# Designing a minibinder against a bacterial transglutaminase-like protein

The target is a transglutaminase-like domain-containing protein from bacteria.

Target sequence: MGVITMDNQPISATFFKEGRWLTEFVTPDAMEIQELYRELTKDYPDRVARIRVIHEWVSREIKYKPYIKARLWVEGQSSSNADVWLPPSITRRIKVGNCANTSFLLASLLRNELDPGEVHVVLGNLHNGKAGGHAWVQVKLEDQAYIVESTCPDLPALVQAAVATRYEPVHYFNDQTAYAIEGKTVLEPFSRVYSTFLKEYLNWAYINGGR

Starting binder: LEELFENFVTDTDDNEAIKEFLMMFFEYIDQKGSLSREETLDFIIFFLSLFLDIEEDDIDKIEEEFDKITGDKERFTAEEILEILAKIMKKLKQ

Predicted starting complex, target first:
């Protein structure tokens, strides 16, 4: 865990979602993720082609639900405002997720293709009419950064980050590292205190989904 | 269980996803035996959010129907929970 104090420098993020570190949501070693990776890529000898087929599968097969509701306990009171994060194996099984869940799954699959320095989930803001919190994946190929939008099959799999100016990154993470850009915030907050059931069930699902 | 699956399977394009989720839920509940009233309501809202297009206003209706169906009952088995869920889904589709 490292600390960076300058703008646009990585910092060690201690961002915490319901008792889980950011890095725990990228699970390249989960059996179901490795099996899916092998199935999707078995007929593609070219790296870029493998990335494209993975992007197409995630964006086309996972039904995008921008808002997943749950009861939350905030300051001792229940509420219905939620941003539920799922383990990638669960998202794969149920084929439903928000932009975070699709990005976690996409990054987990891509980490089987690419080294830790080459793939990150990105949490940030998307400026698309109305600015709002969004999650996507960044891939580095030959020192060039690309956006991979996990929710939209109609976009090219790899969009150069330099021209994707609507995407404003705030946090970067994968299974090994987490960083934040100093002085920036995500417009839709991620942290909440879930009810005891949801925390227990998601933890159980995380442990059993990783099998 | 089979009756509840039949109710869900006939009405949605998400049949396989719902089946996978419910089988995982059964595995979870079998280990716990039962859920409390609060836990059951939490599960129902979570499930409906995943597989139906519910709005913030629907949450109040769900809680109201849950209270009507369950009365003073404090703990629920998996079968009871799925029966309650099916009843609430039927009300939401109206």
């Amino acid at each position: 865990m490292g600390v960076i104090t300058m703008d646009n420098q990585p910092i060690s993020a201690t961002f915490f979602k319901e008792g889980r570190w950011l890095t725990e949501f990228v699970t390249p070693d989960a059996m179901e993720i490795q099996e899916l990776y092998r199935e999707l890529t078995k007929d593609y000898p070219d790296r870029v082609a493998r990335i494209r087929v993975i992007h197409e599968w995630v964006s086309r097969e996972i039904k995008y639900k921008p808002y997943i509701k749950a009861r939350l306990w905030v300051e001792g009171q229940s509420s219905s405002n939620a941003d539920v994060w799922l383990p990638p194996s669960i998202t794969r099984r149920i084929k439903v997720g928000n932009c975070a869940n699709t990005s976690f799954l996409l990054a987990s699959l891509l980490r089987n293709e690419l080294d830790p320095g080459e793939v990150h989930v990105v949490l940030g803001n998307l400026h698309n009419g109305k600015a709002g919190g969004h999650a996507w994946v960044q891939v580095k190929l030959e020192d060039q950064a690309y956006i991979v939008e996990s929710t939209c099959p109609d976009l090219p799999a790899l969009v150069q980050a330099a021209v994707a100016t609507r995407y404003e990154p705030v946090h970067y993470f994968n299974d090994q590292t987490a960083y934040a850009i100093e002085g920036k915030t995500v417009l839709e907050p991620f942290s909440r205190v879930y009810s005891t059931f949801l925390k227990e069930y998601l933890n159980w699902a995380y442990i059993n989904g990783g099998r | 269980l089979e009756e509840l699956f039949e109710n869900f399977v006939t009405d949605t394009d998400d049949n396989e996803a719902i089946k996978e989720f419910l089988m995982m839920f059964f595995e979870y509940i079998d280990q716990k035996g039962s859920l409390s009233r609060e836990e059951t309501l939490d599960f129902i809202i979570f499930f409906l959010s995943l597989f139906l297009d519910i709005e913030e206003d629907d949450i109040d209706k769900i809680e109201e129907e849950f209270d009507k169906i369950t009365g003073d009952k404090e703990r629920f088995t998996a079968e009871e929970i799925l029966e309650i869920l099916a009843k609430i889904m039927k009300k939401l589709k109206q």

All structures and binding changes here are computed, not measured.

## 1. E20D/L41W/L50R

Is E20D/L41W/L50R predicted to help, hurt or do nothing?

Result: It hurts badly, and no reliable complex emerges. Binder Leu41 originally rests against target Arg71, and Leu50 against target Ile68. A charge beside that isoleucine is plausibly costly, but the three mutations cannot be judged separately.

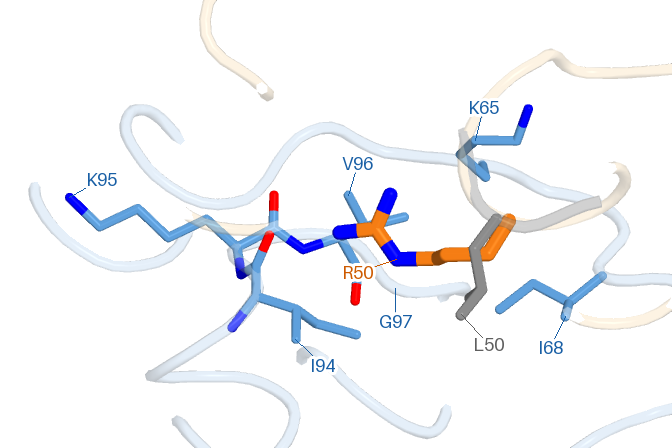
L50R overlaid on the earlier pose near target Ile68 and Ile94, with the old side chain gray, the new orange and target residues blue. The close-ups each come from a single predicted structure, whose polar contacts are dashed; the text follows the consensus of the predictions, so the two can differ.

## 2. A17N/E38P

Does A17N/E38P bind less well than the incumbent in the model?

Result: No, it binds better and becomes the incumbent. Binder Asn17 keeps alanine's contact with target Ile94, while position 38 trades a salt bridge to target Arg71 for packing against Trp73. Proline rings sit well on aromatic faces, which may contribute.

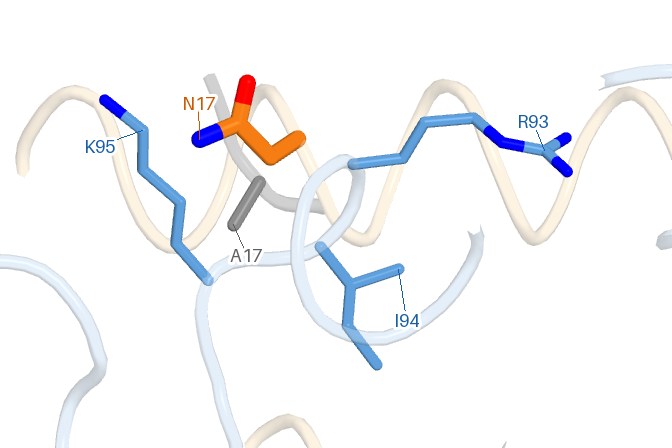
A17N beside target Arg93, Ile94 and Lys95.

## 3. F43L/I54V

Is F43L/I54V predicted to bind more strongly?

Result: No, more weakly. Binder position 43 loses its faint contact with target Phe197, and position 54 still just grazes target Tyr67. The cost may be indirect, since binder Glu56 loses its salt bridge to target Lys69.

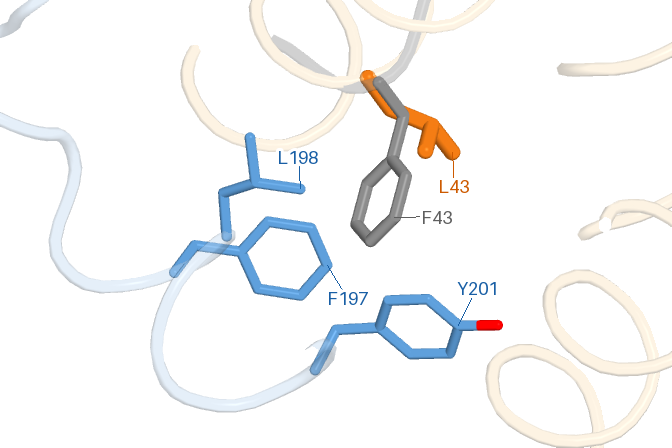
F43L near target Phe197, Leu198 and Tyr201.

## 4. F46L/I59W

Before F46L/I59W goes on an order sheet, should we expect harm?

Result: Yes, predicted binding suffers. Binder Phe46 reaches target Ile68, Val84, Leu86, Leu198 and Leu202. Leucine retains only Leu198, suggesting an underfilled hydrophobic pocket. Binder Trp59 may share the blame, keeping target Lys69 but losing Asn81.

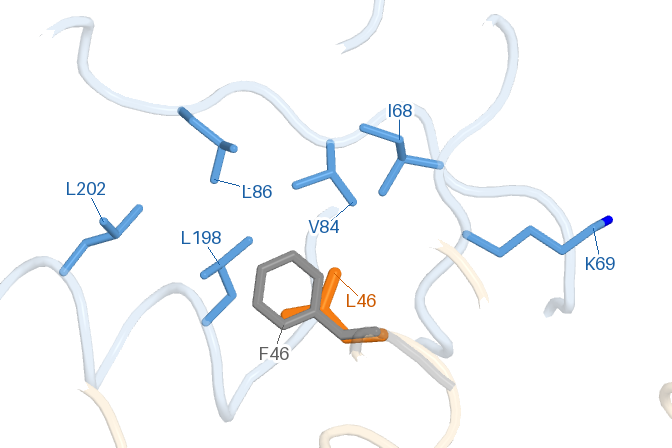
F46L among target Ile68, Val84 and Leu198.

## 5. Y28F/F47K/S49H

How should Y28F/F47K/S49H rate: helpful, harmful or neutral?

Result: Very harmful in the prediction, which cannot place the binder confidently. In the incumbent, Tyr28 and Phe47 meet target Tyr201, and Ser49 hydrogen-bonds to the backbone of target Lys69. Lysine may disturb the aromatic packing, and histidine may not fit where serine does.

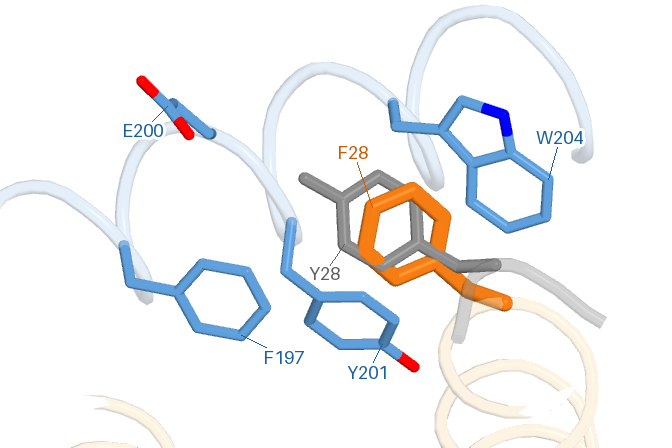
Y28F overlaid on the earlier pose near target Phe197, Tyr201 and Trp204.

## 6. I59F

Is I59F expected to bind less well than the incumbent?

Result: Yes, far less well. Binder Ile59 lies against target Lys69 and Asn81, whereas phenylalanine meets Arg71 and Ser80. Binder Ile18 and Phe21 also lose contacts, suggesting that in this sequence the ring disturbs how the binder sits.

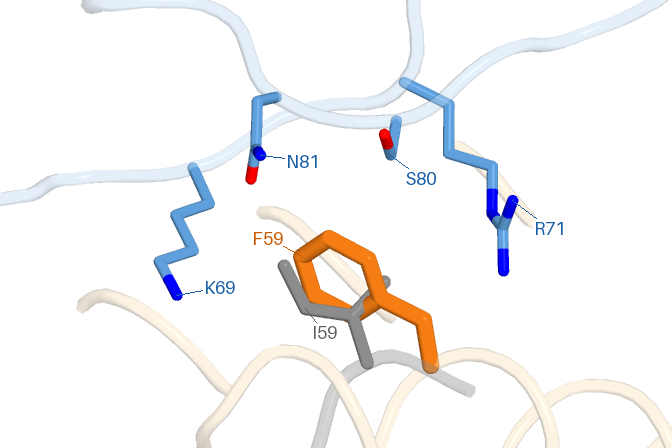
I59F near target Lys69, Arg71, Ser80 and Asn81.

## 7. M24Q/L50Y

Does M24Q/L50Y strengthen predicted binding?

Result: No, it greatly weakens it. Binder Gln24 gains a hydrogen bond to target Arg93 but loses Ala205. Binder Tyr50 adds target Leu86 and Val96 but loses a backbone hydrogen bond to Lys65. New contacts need not repay lost ones.

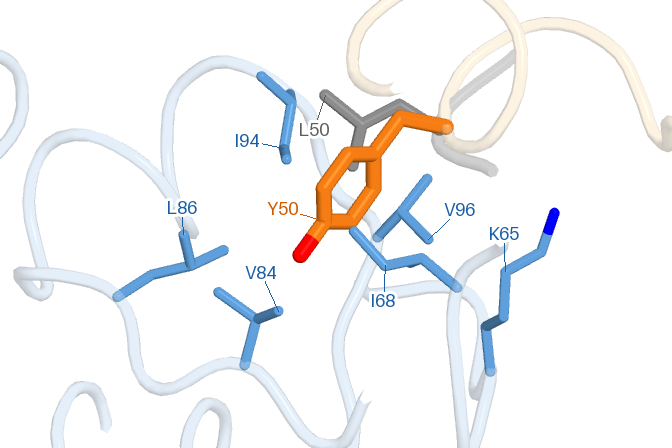
L50Y among target Lys65, Ile68, Leu86 and Val96.

## 8. F21K/L52V

Suppose we order F21K/L52V: is binding expected to suffer?

Result: Yes, severely, with no dependable bound arrangement. Binder Phe21 normally nestles among target Ile90, Ile94 and Tyr201, probably a poor home for lysine's charge. Binder Leu52 bonds to target Lys65 through its backbone, which valine could in principle preserve.

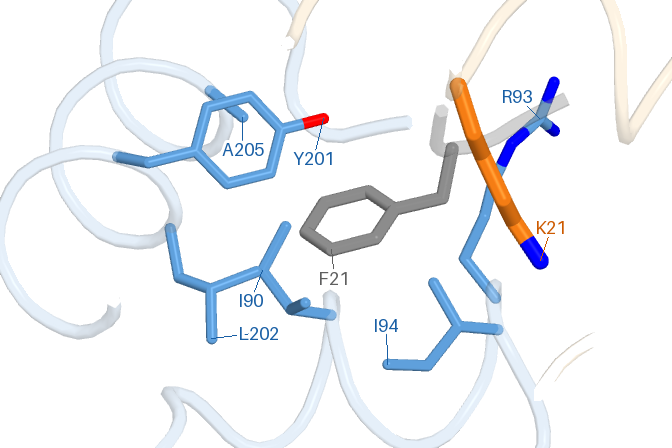
F21K near target Ile90, Ile94 and Tyr201.

## 9. F21L/F46I

Does F21L/F46I help, hurt or leave modelled binding alone?

Result: It hurts greatly. Binder Leu21 keeps only target Ile94, and binder Ile46 meets target Ala70 and Leu198 while losing the rest of its pocket. Hydrophobicity alone seems insufficient without the reach of the rings.

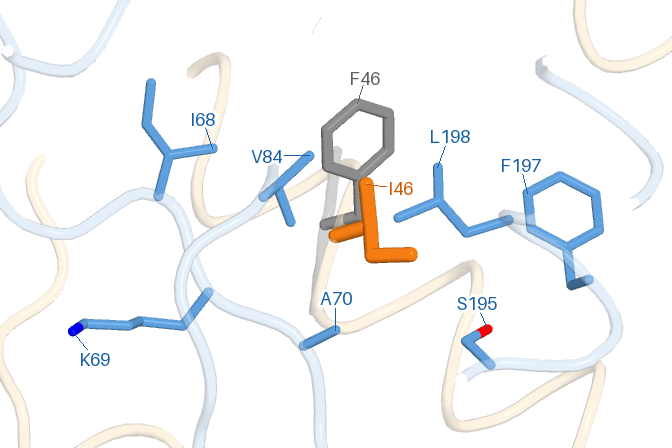
F46I among target Ile68, Ala70, Val84 and Leu198.

## 10. F43L/I45S/I59F

Does F43L/I45S/I59F fall below the incumbent in predicted binding?

Result: No, it does better and takes over. Binder Ser45 adds a hydrogen bond to the backbone of target Arg71. Binder Phe59 spans target Lys69, Arg71 and Asn81, while binder Leu43 merely brushes target Phe197.

I59F fares very badly alone, so context matters. Perhaps shrinking position 45 makes room for the ring, though nothing isolates that effect.

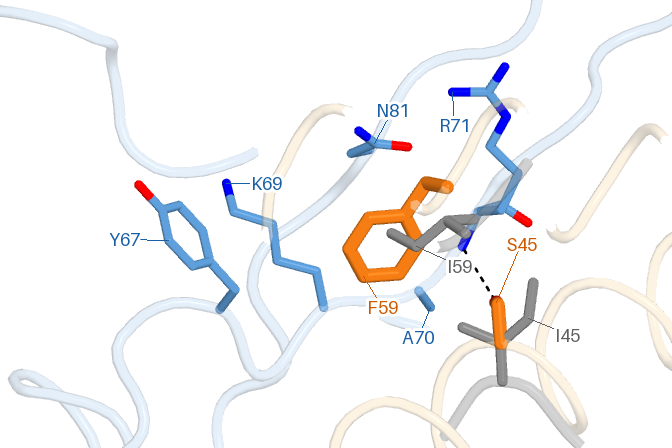
I59F and I45S beside target Lys69, Ala70, Arg71 and Asn81.

## 11. E56W

Is E56W predicted to bind more tightly?

Result: No, much more weakly. Binder Trp56 still touches target Tyr67 and Lys69, but gives up glutamate's salt bridge to Lys69 and hydrogen bond to Asn81. Binder Ser45 also loses its hydrogen bond. Bulk apparently cannot replace these polar pairings.

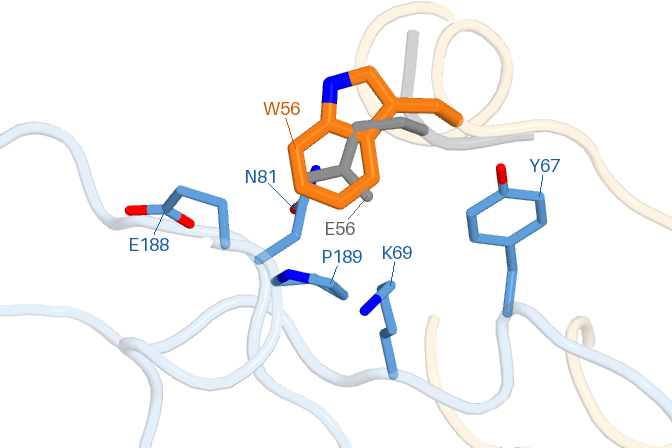
E56W near target Tyr67, Lys69 and Asn81.

## 12. F25I/F46Q

Would ordering F25I/F46Q cost us predicted affinity?

Result: Yes, it drops, and the binder shifts. Binder Ile25 keeps target Phe197 but loses Leu198 and Tyr201. Binder Gln46 hydrogen-bonds to target Ser195 but leaves Ile68 and Leu198, apparently a poor exchange for aromatic packing.

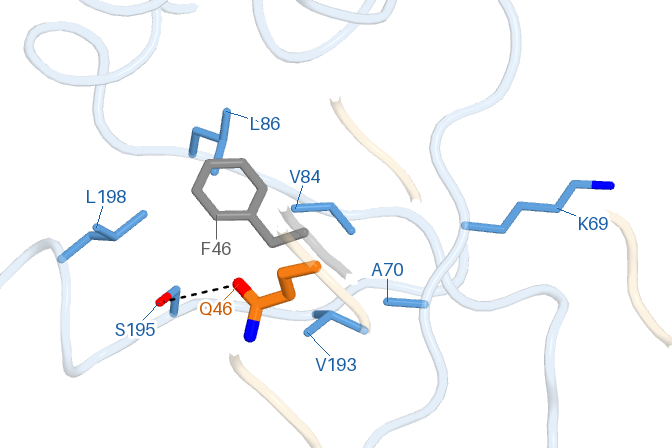
F46Q near target Val84, Ser195 and Leu198.

## 13. E39N

What is the prediction for E39N: better, worse or neutral?

Result: About neutral, so the incumbent stays. Binder Glu39 has no consistent partner, while asparagine touches target Phe197. That added contact seems to count for little.

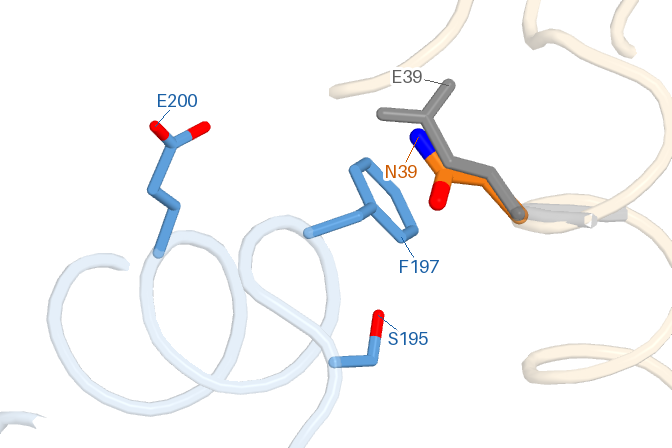
E39N near target Ser195, Phe197 and Glu200.

## 14. D42V/L50Y/I54M

Does the model have D42V/L50Y/I54M binding less well?

Result: No, about as well, and the incumbent remains. Binder position 42 swaps a hydrogen bond with target Ser195 for packing against Ala70, and binder Tyr50 adds target Ile94 and Val96. Binder Asp53 loses its salt bridge to target Lys65, so gains and losses may cancel.

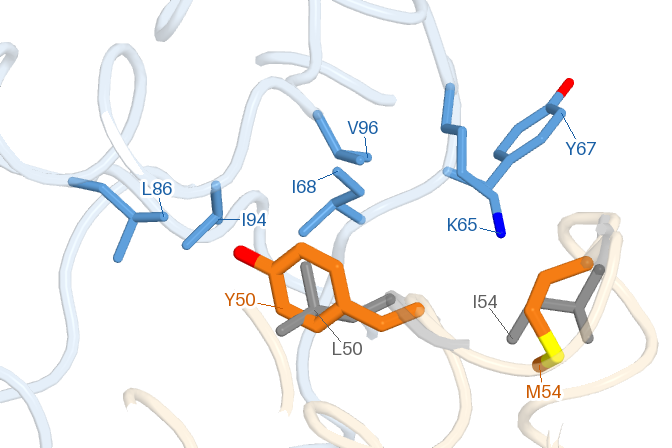
L50Y and I54M near target Tyr67, Ile68, Ile94 and Val96.

## 15. S45E/E56H

Should we expect stronger binding from S45E/E56H?

Result: No, it is predicted to be far weaker. Binder Glu45 forms a salt bridge with target Arg71 but forfeits the bond to its backbone, and binder Asp60 loses its own bridge to that arginine. Binder His56 bonds to target Tyr67 while losing Lys69 and Asn81. The new pairings seem to displace a better network.

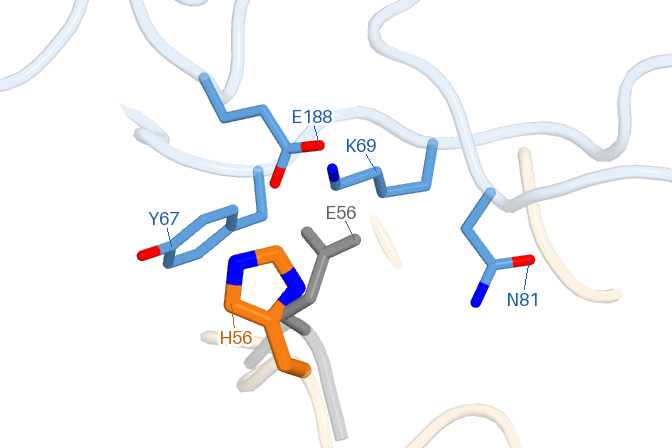
E56H beside target Tyr67, Lys69 and Asn81.

## 16. F25R/F46M

Before ordering F25R/F46M, should we anticipate a loss?

Result: Yes, a large predicted loss, with the binder repositioned. Binder Arg25 leaves target Phe197, Leu198 and Tyr201 for Phe15. Binder Met46 also meets target Phe15, keeping Val84 but losing Ile68 and Leu198. Flexible chains, one charged, probably fill these hydrophobic sites poorly.

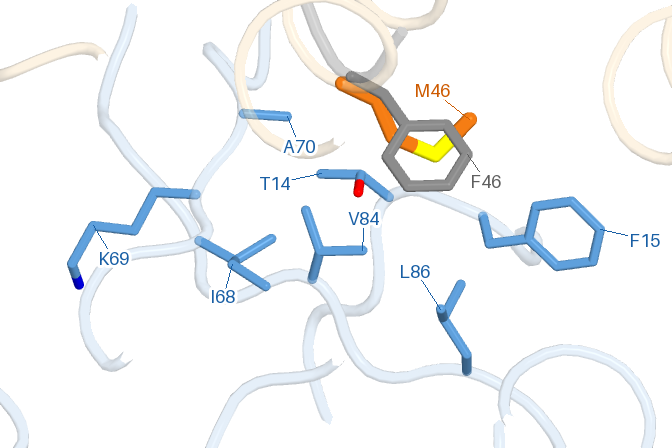
F46M near target Phe15, Ile68 and Val84.

## 17. D42A

Is D42A modelled as a gain, a loss or neither?

Result: A gain, and it becomes the incumbent. Binder Asp42 hydrogen-bonds to target Ser195, whereas alanine rests against Tyr194. Stripping water from a carboxylate may cost more than that bond returns, consistent with valine being tolerated here in design 14.

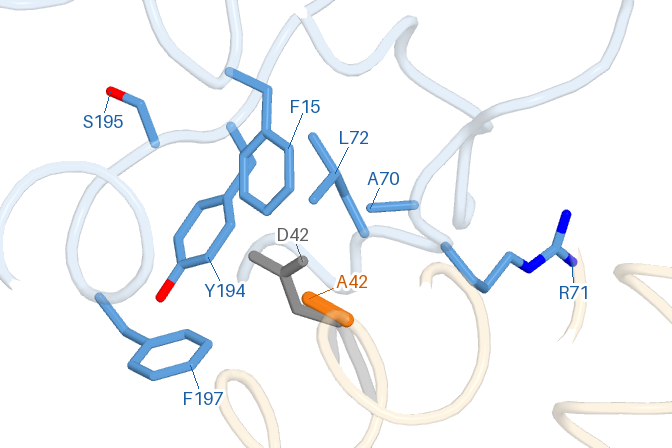
D42A near target Arg71, Tyr194 and Ser195.

## 18. P38Y/L41K/E55R

Is P38Y/L41K/E55R predicted to bind less well than the incumbent?

Result: Yes, less well. Binder Tyr38 keeps target Trp73 and adds Leu72, binder Lys41 moves from target Arg71 to Trp73, and position 55 stays peripheral. Binder Lys32 loses its salt bridge to target Glu200. Added positive charge may suit this basic stretch of the target poorly.

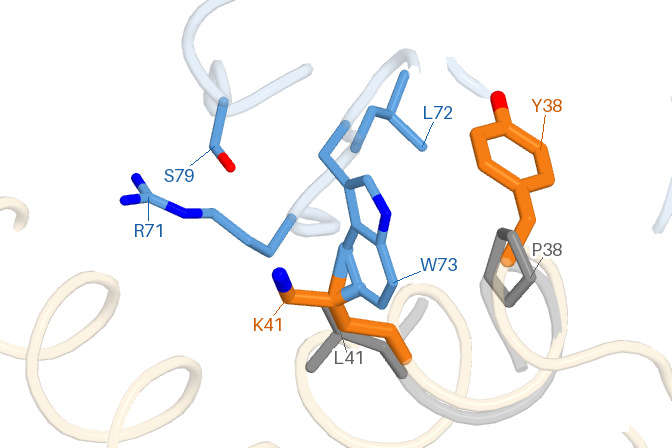
P38Y and L41K near target Arg71, Leu72 and Trp73.

## What the target wants

The best design carries A17N/E38P/D42A/F43L/I45S/I59F. It is predicted to bind far better than the start, with a confidently modelled interface.

Final binder: LEELFENFVTDTDDNENIKEFLMMFFEYIDQKGSLSRPETLALISFFLSLFLDIEEDDFDKIEEEFDKITGDKERFTAEEILEILAKIMKKLKQ

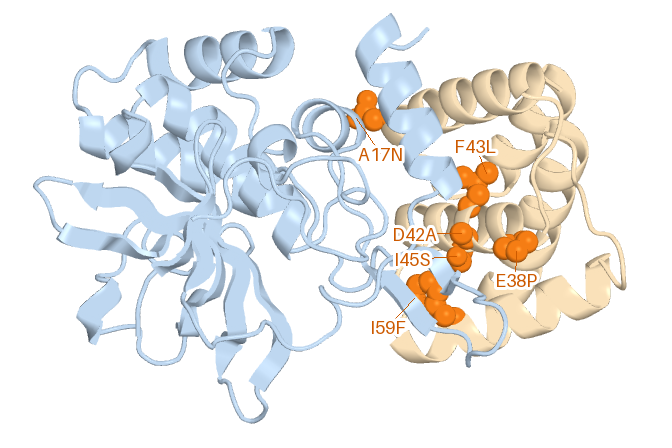
The whole final complex, with the target pale blue, the binder pale orange and side chains that differ from the start as orange spheres.

The predictions favor aromatic rings on the target's hydrophobic surfaces: binder Phe21 against target Ile90 and Ile94, binder Phe25 and Tyr28 around target Tyr201, and binder Phe46 against target Ile68, Val84 and Leu86. Every design replacing one of these fares worse, although each also carries other mutations.

Along the target strand holding Lys69 and Arg71, they favor small residues that bond to its backbone, namely binder Ser45 and Ser49. Acidic binder residues Asp53, Glu56, Asp60 and Glu63 pair with the target's nearby lysines and arginine. Binder position 42 prefers alanine to aspartate, and Phe59 appears in an improved design only alongside Leu43 and Ser45.

They disfavor charges on the hydrophobic patches, smaller replacements for the central rings, and new contacts made at the expense of the polar network around binder Ser45 and Glu56.